# Fitting a helical minibinder to YmgB/AriR

The site on the cyanobacterial biofilm development protein YmgB/AriR poses a mixed chemical problem. Leucines and a phenylalanine lie along its helices, among charged and polar groups. A binder has to cover the greasy surface without leaving those polar neighbors stripped of water and short of partners.

Target sequence: MRSIQSKPNLAIHQLVDHILAVGAMSRQEHLKLTSVLLAEQKLTDSDRNKINRVFDYIQTGRLKLID

Starting binder, 88 residues: SEEVREAIRMAAFMIFGFLEILRKKRGEELKEEKLKKLKKEIEKKIPEAVEKYPDLNKSERLKKVLKDILGKDYEEFMRMVEEAEKEQ

All structures here are computer models, and the effects on binding are predicted by scoring those modelled interfaces, not measured.

The binder initially meets the target through helices 1, 3 and 4. Each round mutates the incumbent, the best design so far, and is judged against it. Mutations always refer to the binder.

## Round 1: Asn57Ser and Lys58Arg

Asn57Ser with Lys58Arg leaves the score essentially level, and the starting design stays. At the entrance to helix 3, Asn57 rests against target Glu40 and Lys58 makes a backbone hydrogen bond with it. Both replacements only graze Glu40, so those contacts seem dispensable here.

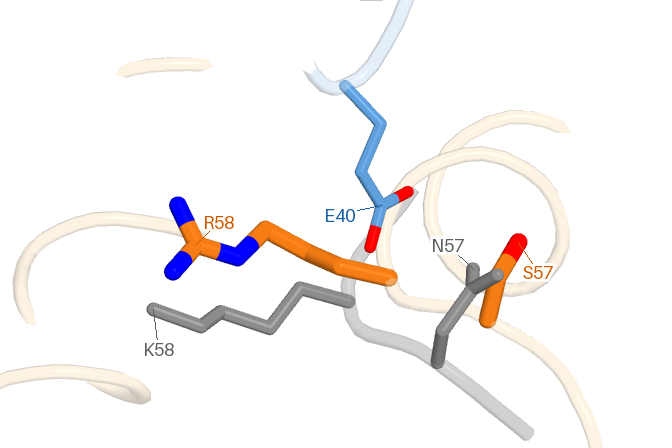
Asn57Ser and Lys58Arg beside target Glu40, with old side chains gray, new ones orange and target residues blue. These views use one predicted model apiece and draw its polar contacts as dashes; the description keeps to bonds found in a majority of the models.

## Round 2: Gly17Ala and Leu62Phe

The calculation strongly disfavors Gly17Ala with Leu62Phe. The new methyl on helix 1 presses against target His30, which glycine hardly reaches, while Phe62 keeps leucine's contact with target Leu38. Binder residues 58 and 59 lose their hydrogen bonds to the target, suggesting that added bulk at either site disturbs the fit.

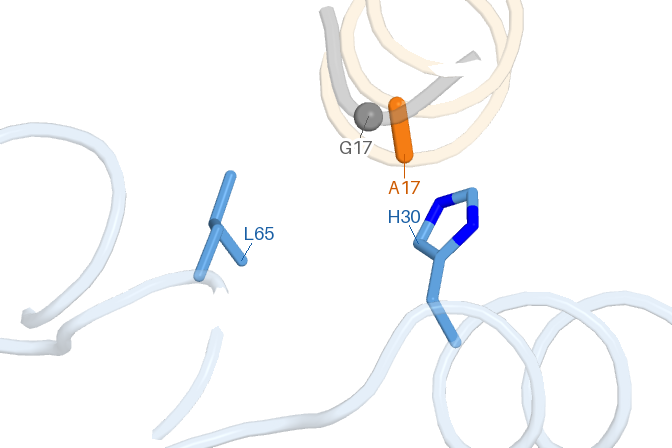
Gly17Ala near target His30 and Leu65.

## Round 3: Phe13Val and Phe18Leu

Phe13Val with Phe18Leu is far inferior by the score. From helix 1, the Phe13 ring reaches target Met25, His30, Leu33, Leu37 and Phe55. Valine keeps the backbone hydrogen bond with His30 but packs only against Phe55. Position 18 is marginal either way, so an underfilled pocket at 13 is the likelier cause.

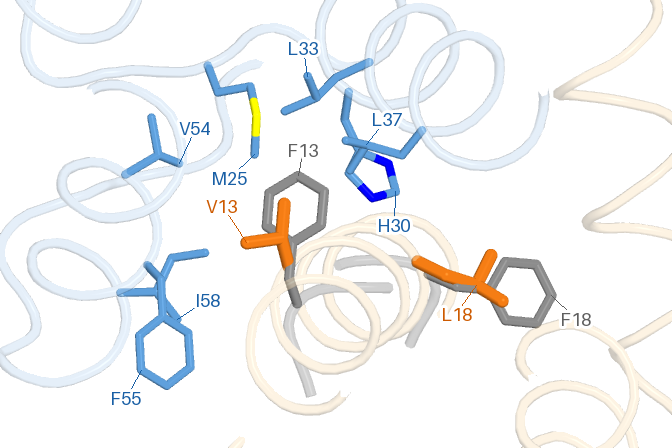
Phe13Val and Phe18Leu with target Met25, His30, Leu33, Leu37 and Phe55.

## Round 4: Arg9His, Met10Leu and Glu85Pro

Together, Arg9His, Met10Leu and Glu85Pro are disfavored. On helix 1, His9 still lies against target Phe55 but gives up arginine's salt bridge to Asp56. Leu10 adds contact with target Leu37, and Pro85 with Ser35. The lost charge pair may outweigh these gains, though proline could also strain helix 4.

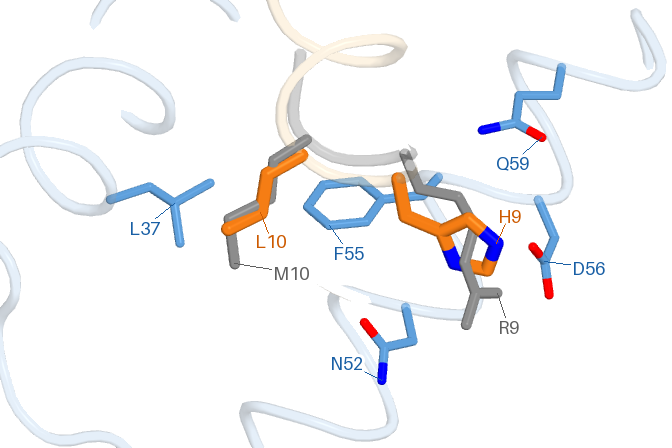
Arg9His and Met10Leu near target Leu37, Phe55 and Asp56.

## Round 5: Phe13Met and Met78Phe

Phe13Met with Met78Phe scores far below the incumbent. Met13 retains packing with target Leu33 and Phe55 but loses it with Met25, His30 and Leu37; a flexible chain seems a poor substitute for a broad ring. On helix 4, Phe78 also largely loses methionine's contact with target Leu38.

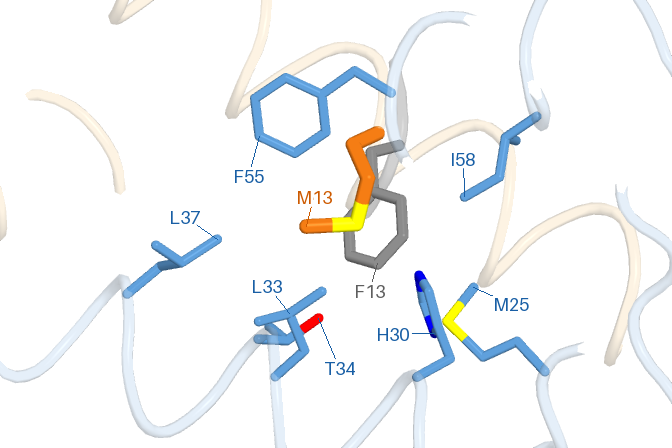
Phe13Met among target Met25, His30, Leu33, Leu37 and Phe55.

## Round 6: Leu38Glu, Lys86Ala and Glu87Asn

The calculation favors Leu38Glu, Lys86Ala and Glu87Asn, and this design becomes the incumbent. Binder positions 38, on helix 2, and 86, on helix 4, have no lasting target contact before or after. Asn87 drops glutamate's hydrogen bond to target Gln28, while binder Ile21 picks up target His30. These contacts do not readily explain the gain, and no single mutation can be credited.

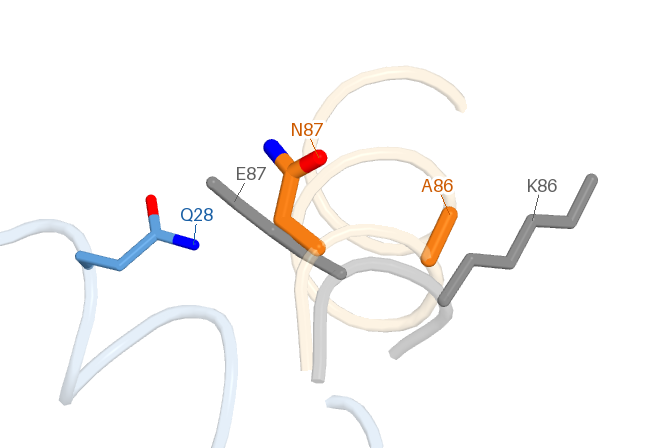
Glu87Asn and Lys86Ala with target Gln28.

## Round 7: Phe13Ile and Lys24Trp

Phe13Ile with Lys24Trp is inferior by the score. Ile13 packs against target Val54, Phe55 and Ile58, abandoning the Met25, Leu33 and Leu37 side of the pocket, and binder Arg9 loses its salt bridge. Further along helix 1, Trp24 rests on target Arg27 as lysine does. Hydrophobicity alone apparently does not replace the ring's shape.

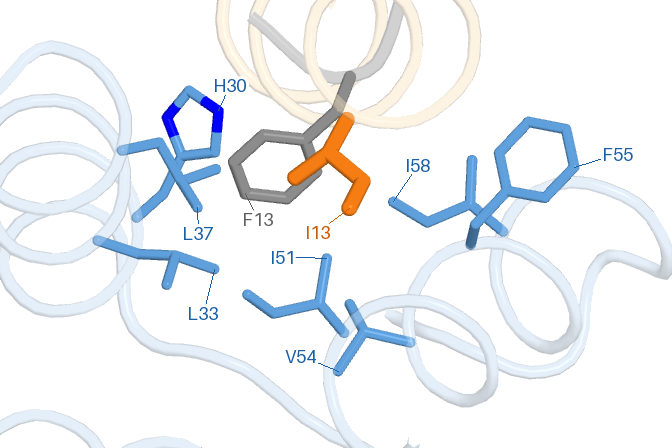
Phe13Ile with target His30, Leu33, Leu37, Val54, Phe55 and Ile58.

## Round 8: Phe13Met and Leu66Trp

Phe13Met with Leu66Trp is heavily disfavored. Met13 holds only target Phe55, losing even the backbone hydrogen bond with His30. On helix 3, Trp66 reaches target Thr34, whereas leucine just brushes target Leu38. The whole binder shifts, plausibly because an anchor weakens while bulk arrives elsewhere.

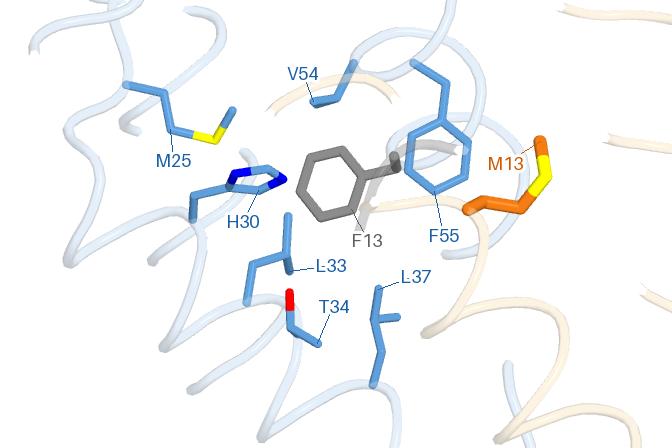
Phe13Met with target Met25, His30, Leu33, Leu37 and Phe55.

## Round 9: Ile21Val, Lys39Arg and Glu85Gln

The score puts Ile21Val, Lys39Arg and Glu85Gln below the incumbent. Ile21, on helix 1, spans target Arg27, His30 and Leu31; valine, one carbon smaller, keeps only Arg27. Binder positions 39 and 85 remain at the fringe, which points to the lost packing as the probable cost.

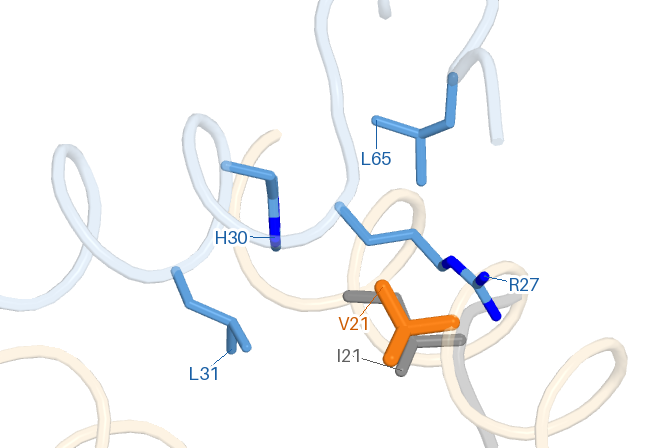
Ile21Val beside target Arg27, His30 and Leu31.

## Round 10: Gly17Thr and Ser59Tyr

Gly17Thr with Ser59Tyr is inferior by a wide margin. Thr17 gains packing and a hydrogen bond with target His30. Tyr59 spreads over target Leu38, Ala39 and Glu40 but forfeits serine's hydrogen bond to the Leu38 backbone. The extra contacts do not pay, perhaps because these positions need small residues to let the helices approach closely.

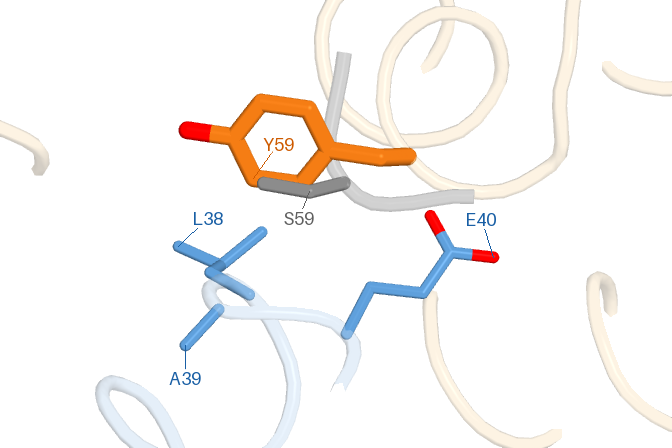
Ser59Tyr against target Leu38, Ala39 and Glu40.

## Round 11: Glu6Ile, Ile21Val and Leu62Ile

The combination of Glu6Ile, Ile21Val and Leu62Ile is disfavored. Near the start of helix 1, Ile6 cannot make glutamate's salt bridge to target Arg48. Val21 again loses target His30 and Leu31, while Ile62 stays on target Leu38. Either loss could account for the result.

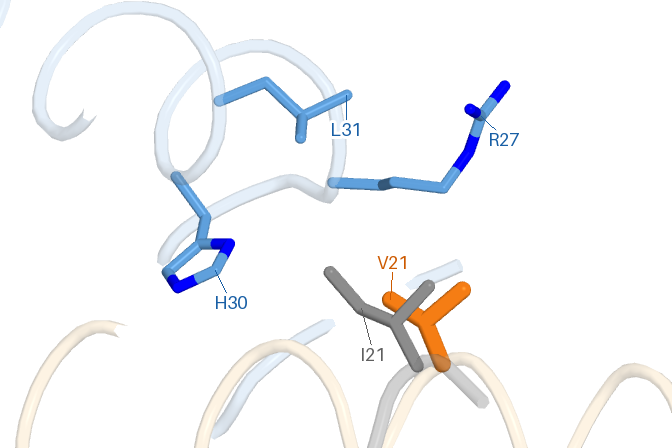
Ile21Val with target Arg27, His30 and Leu31.

## Round 12: Arg9Asn, Glu20Ile and Ile21Asp

Arg9Asn, Glu20Ile and Ile21Asp give an inferior score. Asn9 keeps target Phe55 and hydrogen-bonds to Gln59, but loses arginine's hydrogen bonds to Asn52 and salt bridge to Asp56. Ile20 slips away from target Leu65, and Asp21 retains only Arg27. A carboxylate is probably ill suited to covering target Leu31, though all three changes may contribute.

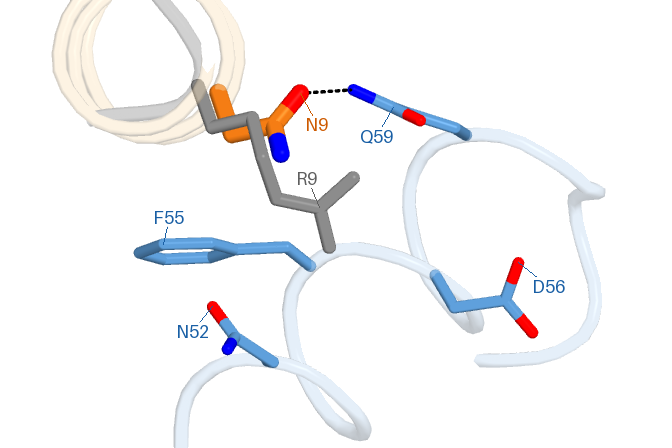
Arg9Asn near target Asn52, Phe55, Asp56 and Gln59.

## Round 13: Arg9Val and Lys24Ala

The calculation also disfavors Arg9Val with Lys24Ala. Val9 touches target Phe55 but offers nothing to Asn52 or Asp56, and Ala24 is too short to lie along target Arg27. Arginine seems useful at 9 because it combines a nonpolar stem with a charged, hydrogen-bonding tip.

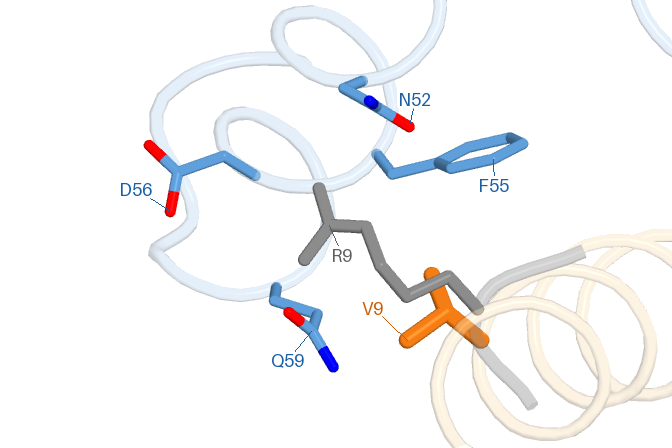
Arg9Val with target Asn52, Phe55 and Asp56.

## Round 14: Lys58Arg and Glu82Asn

Lys58Arg with Glu82Asn is superior by the score and becomes the incumbent. Lys58 only skims target Leu37 and Glu40, whereas arginine hydrogen-bonds to the Leu37 backbone and packs against Leu43, despite the like charge of target Arg48 nearby. Position 82, on helix 4, stays out of steady contact.

The new arginine contacts are a plausible explanation. However, the same mutation brings neither these contacts nor a gain in round 1, so any benefit appears to depend on context.

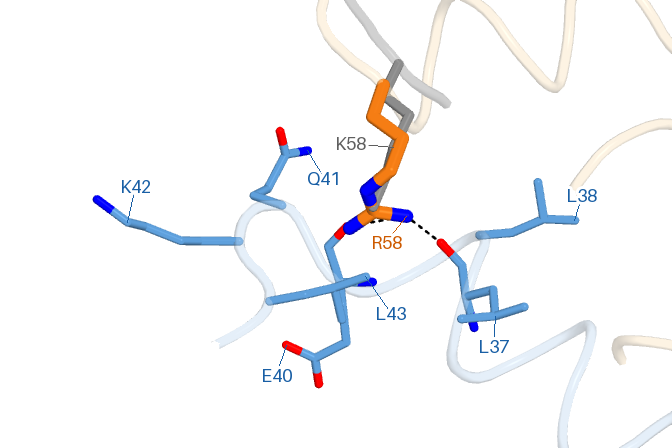
Lys58Arg with target Leu37, Glu40 and Leu43.

## Round 15: Glu20Leu and Leu62Met

Glu20Leu with Leu62Met is sharply disfavored. Position 20 still packs against target Leu65 and position 62 against target Leu38, although binder Arg9 loses its hydrogen bond to target Asn52. So little changes that the contacts leave the size of the drop unexplained.

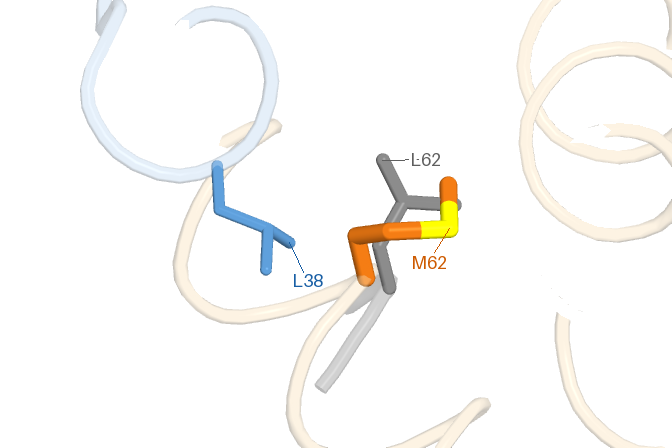
Leu62Met beside target Leu38.

## Round 16: Ser59Trp, Lys63Arg and Ala84Val

By the score, Ser59Trp, Lys63Arg and Ala84Val make a far inferior design. Trp59 loses the hydrogen bond to the target Leu38 backbone, and neighboring Arg58 loses its hold on target Leu37 and Leu43. Position 63 remains peripheral, while Val84 adds target Lys32 to its Leu31 contact. As with tyrosine, a large ring at 59 probably obstructs close approach.

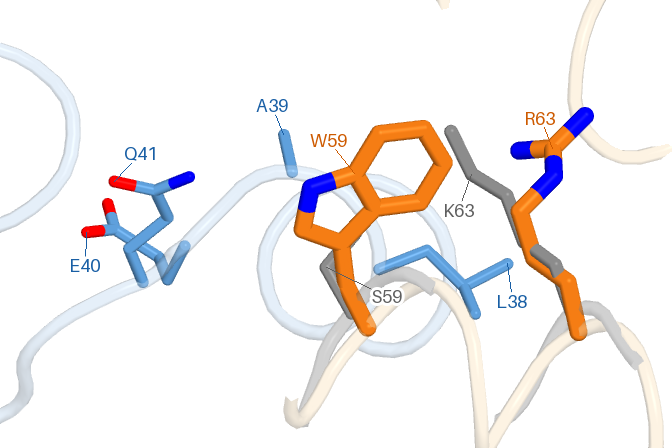
Ser59Trp and Lys63Arg near target Leu38, Ala39 and Glu40.

## Round 17: Met14Ile and Lys25Val

The calculation rates Met14Ile with Lys25Val about even with the incumbent, which stays. On helix 1, Ile14 preserves methionine's packing against target Thr34, Leu37 and Leu38, and Val25 comes just within reach of target Arg27. Binder Lys24 loses its salt bridge to target Asp67, a loss perhaps offset by new helix 3 packing.

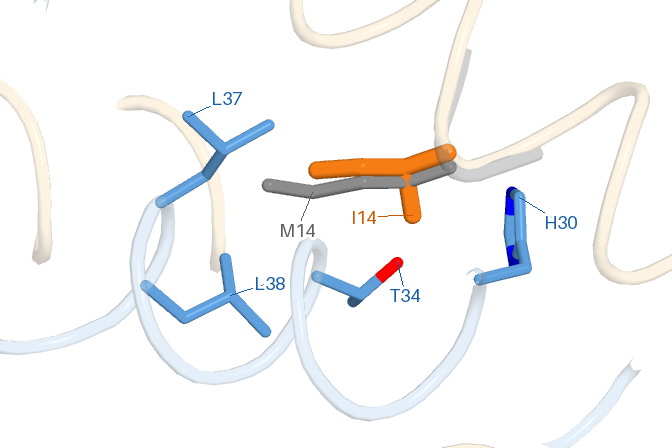
Met14Ile against target Thr34, Leu37 and Leu38.

## Round 18: Arg9Ile and Met14Leu

Arg9Ile with Met14Leu is strongly disfavored. Ile9 keeps target Phe55 but loses Asn52 and Asp56. Leu14 holds target Thr34 and Leu37 but, unlike methionine or isoleucine, misses Leu38. The polar and packing losses may compound each other.

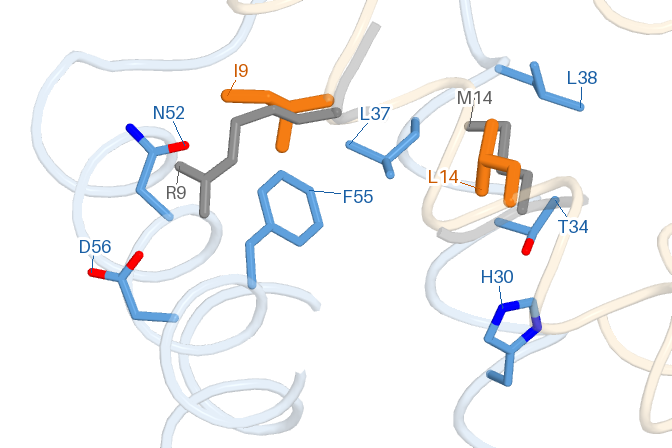
Met14Leu and Arg9Ile with target Thr34, Leu37, Leu38, Asn52, Phe55 and Asp56.

## The best design

The round 14 design is best overall, carrying Leu38Glu, Lys58Arg, Glu82Asn, Lys86Ala and Glu87Asn. It is far superior to the start by the score, and its interface is predicted with confidence.

Final sequence: SEEVREAIRMAAFMIFGFLEILRKKRGEELKEEKLKKEKKEIEKKIPEAVEKYPDLNRSERLKKVLKDILGKDYEEFMRMVNEAEANQ

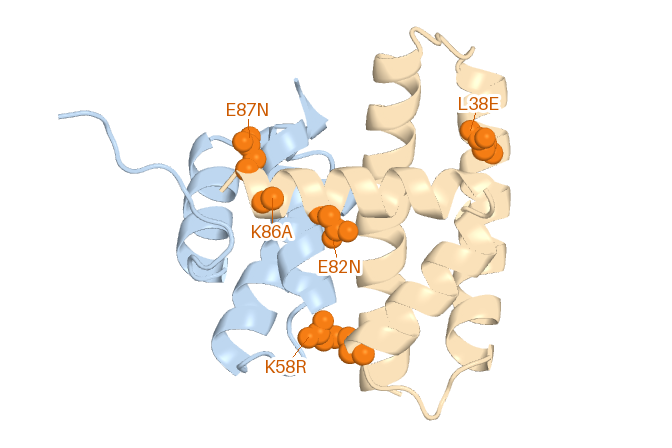
The final complex, with the target pale blue, the binder pale orange and side chains that differ from the start as orange spheres.

## What this target wants

Mutations come in groups throughout, so preferences at single positions are inferences. The predictions favor a hydrophobic core on binder helix 1: phenylalanine at 13 in the pocket between target His30 and Phe55, methionine or isoleucine at 14 over Thr34, Leu37 and Leu38, and isoleucine at 21 reaching Leu31. Around that core they favor charged partners, with binder Arg9 facing target Asp56 and binder Glu6 facing target Arg48.

On helix 3, the favored arrangement has Arg58 and a small Ser59 hydrogen-bonding to the target backbone, with Leu62 against target Leu38. Helix 4 completes the cover, placing Phe77, Met80, Val81 and Ala84 over the target helix from Leu31 to Leu38.

The predictions argue against replacing the ring at 13, shortening Ile21, removing the arginine at 9, enlarging Gly17 or Ser59, and exchanging Leu62 for other hydrophobic residues. On this surface, added bulk does not reliably improve predicted binding, even when it makes new contacts.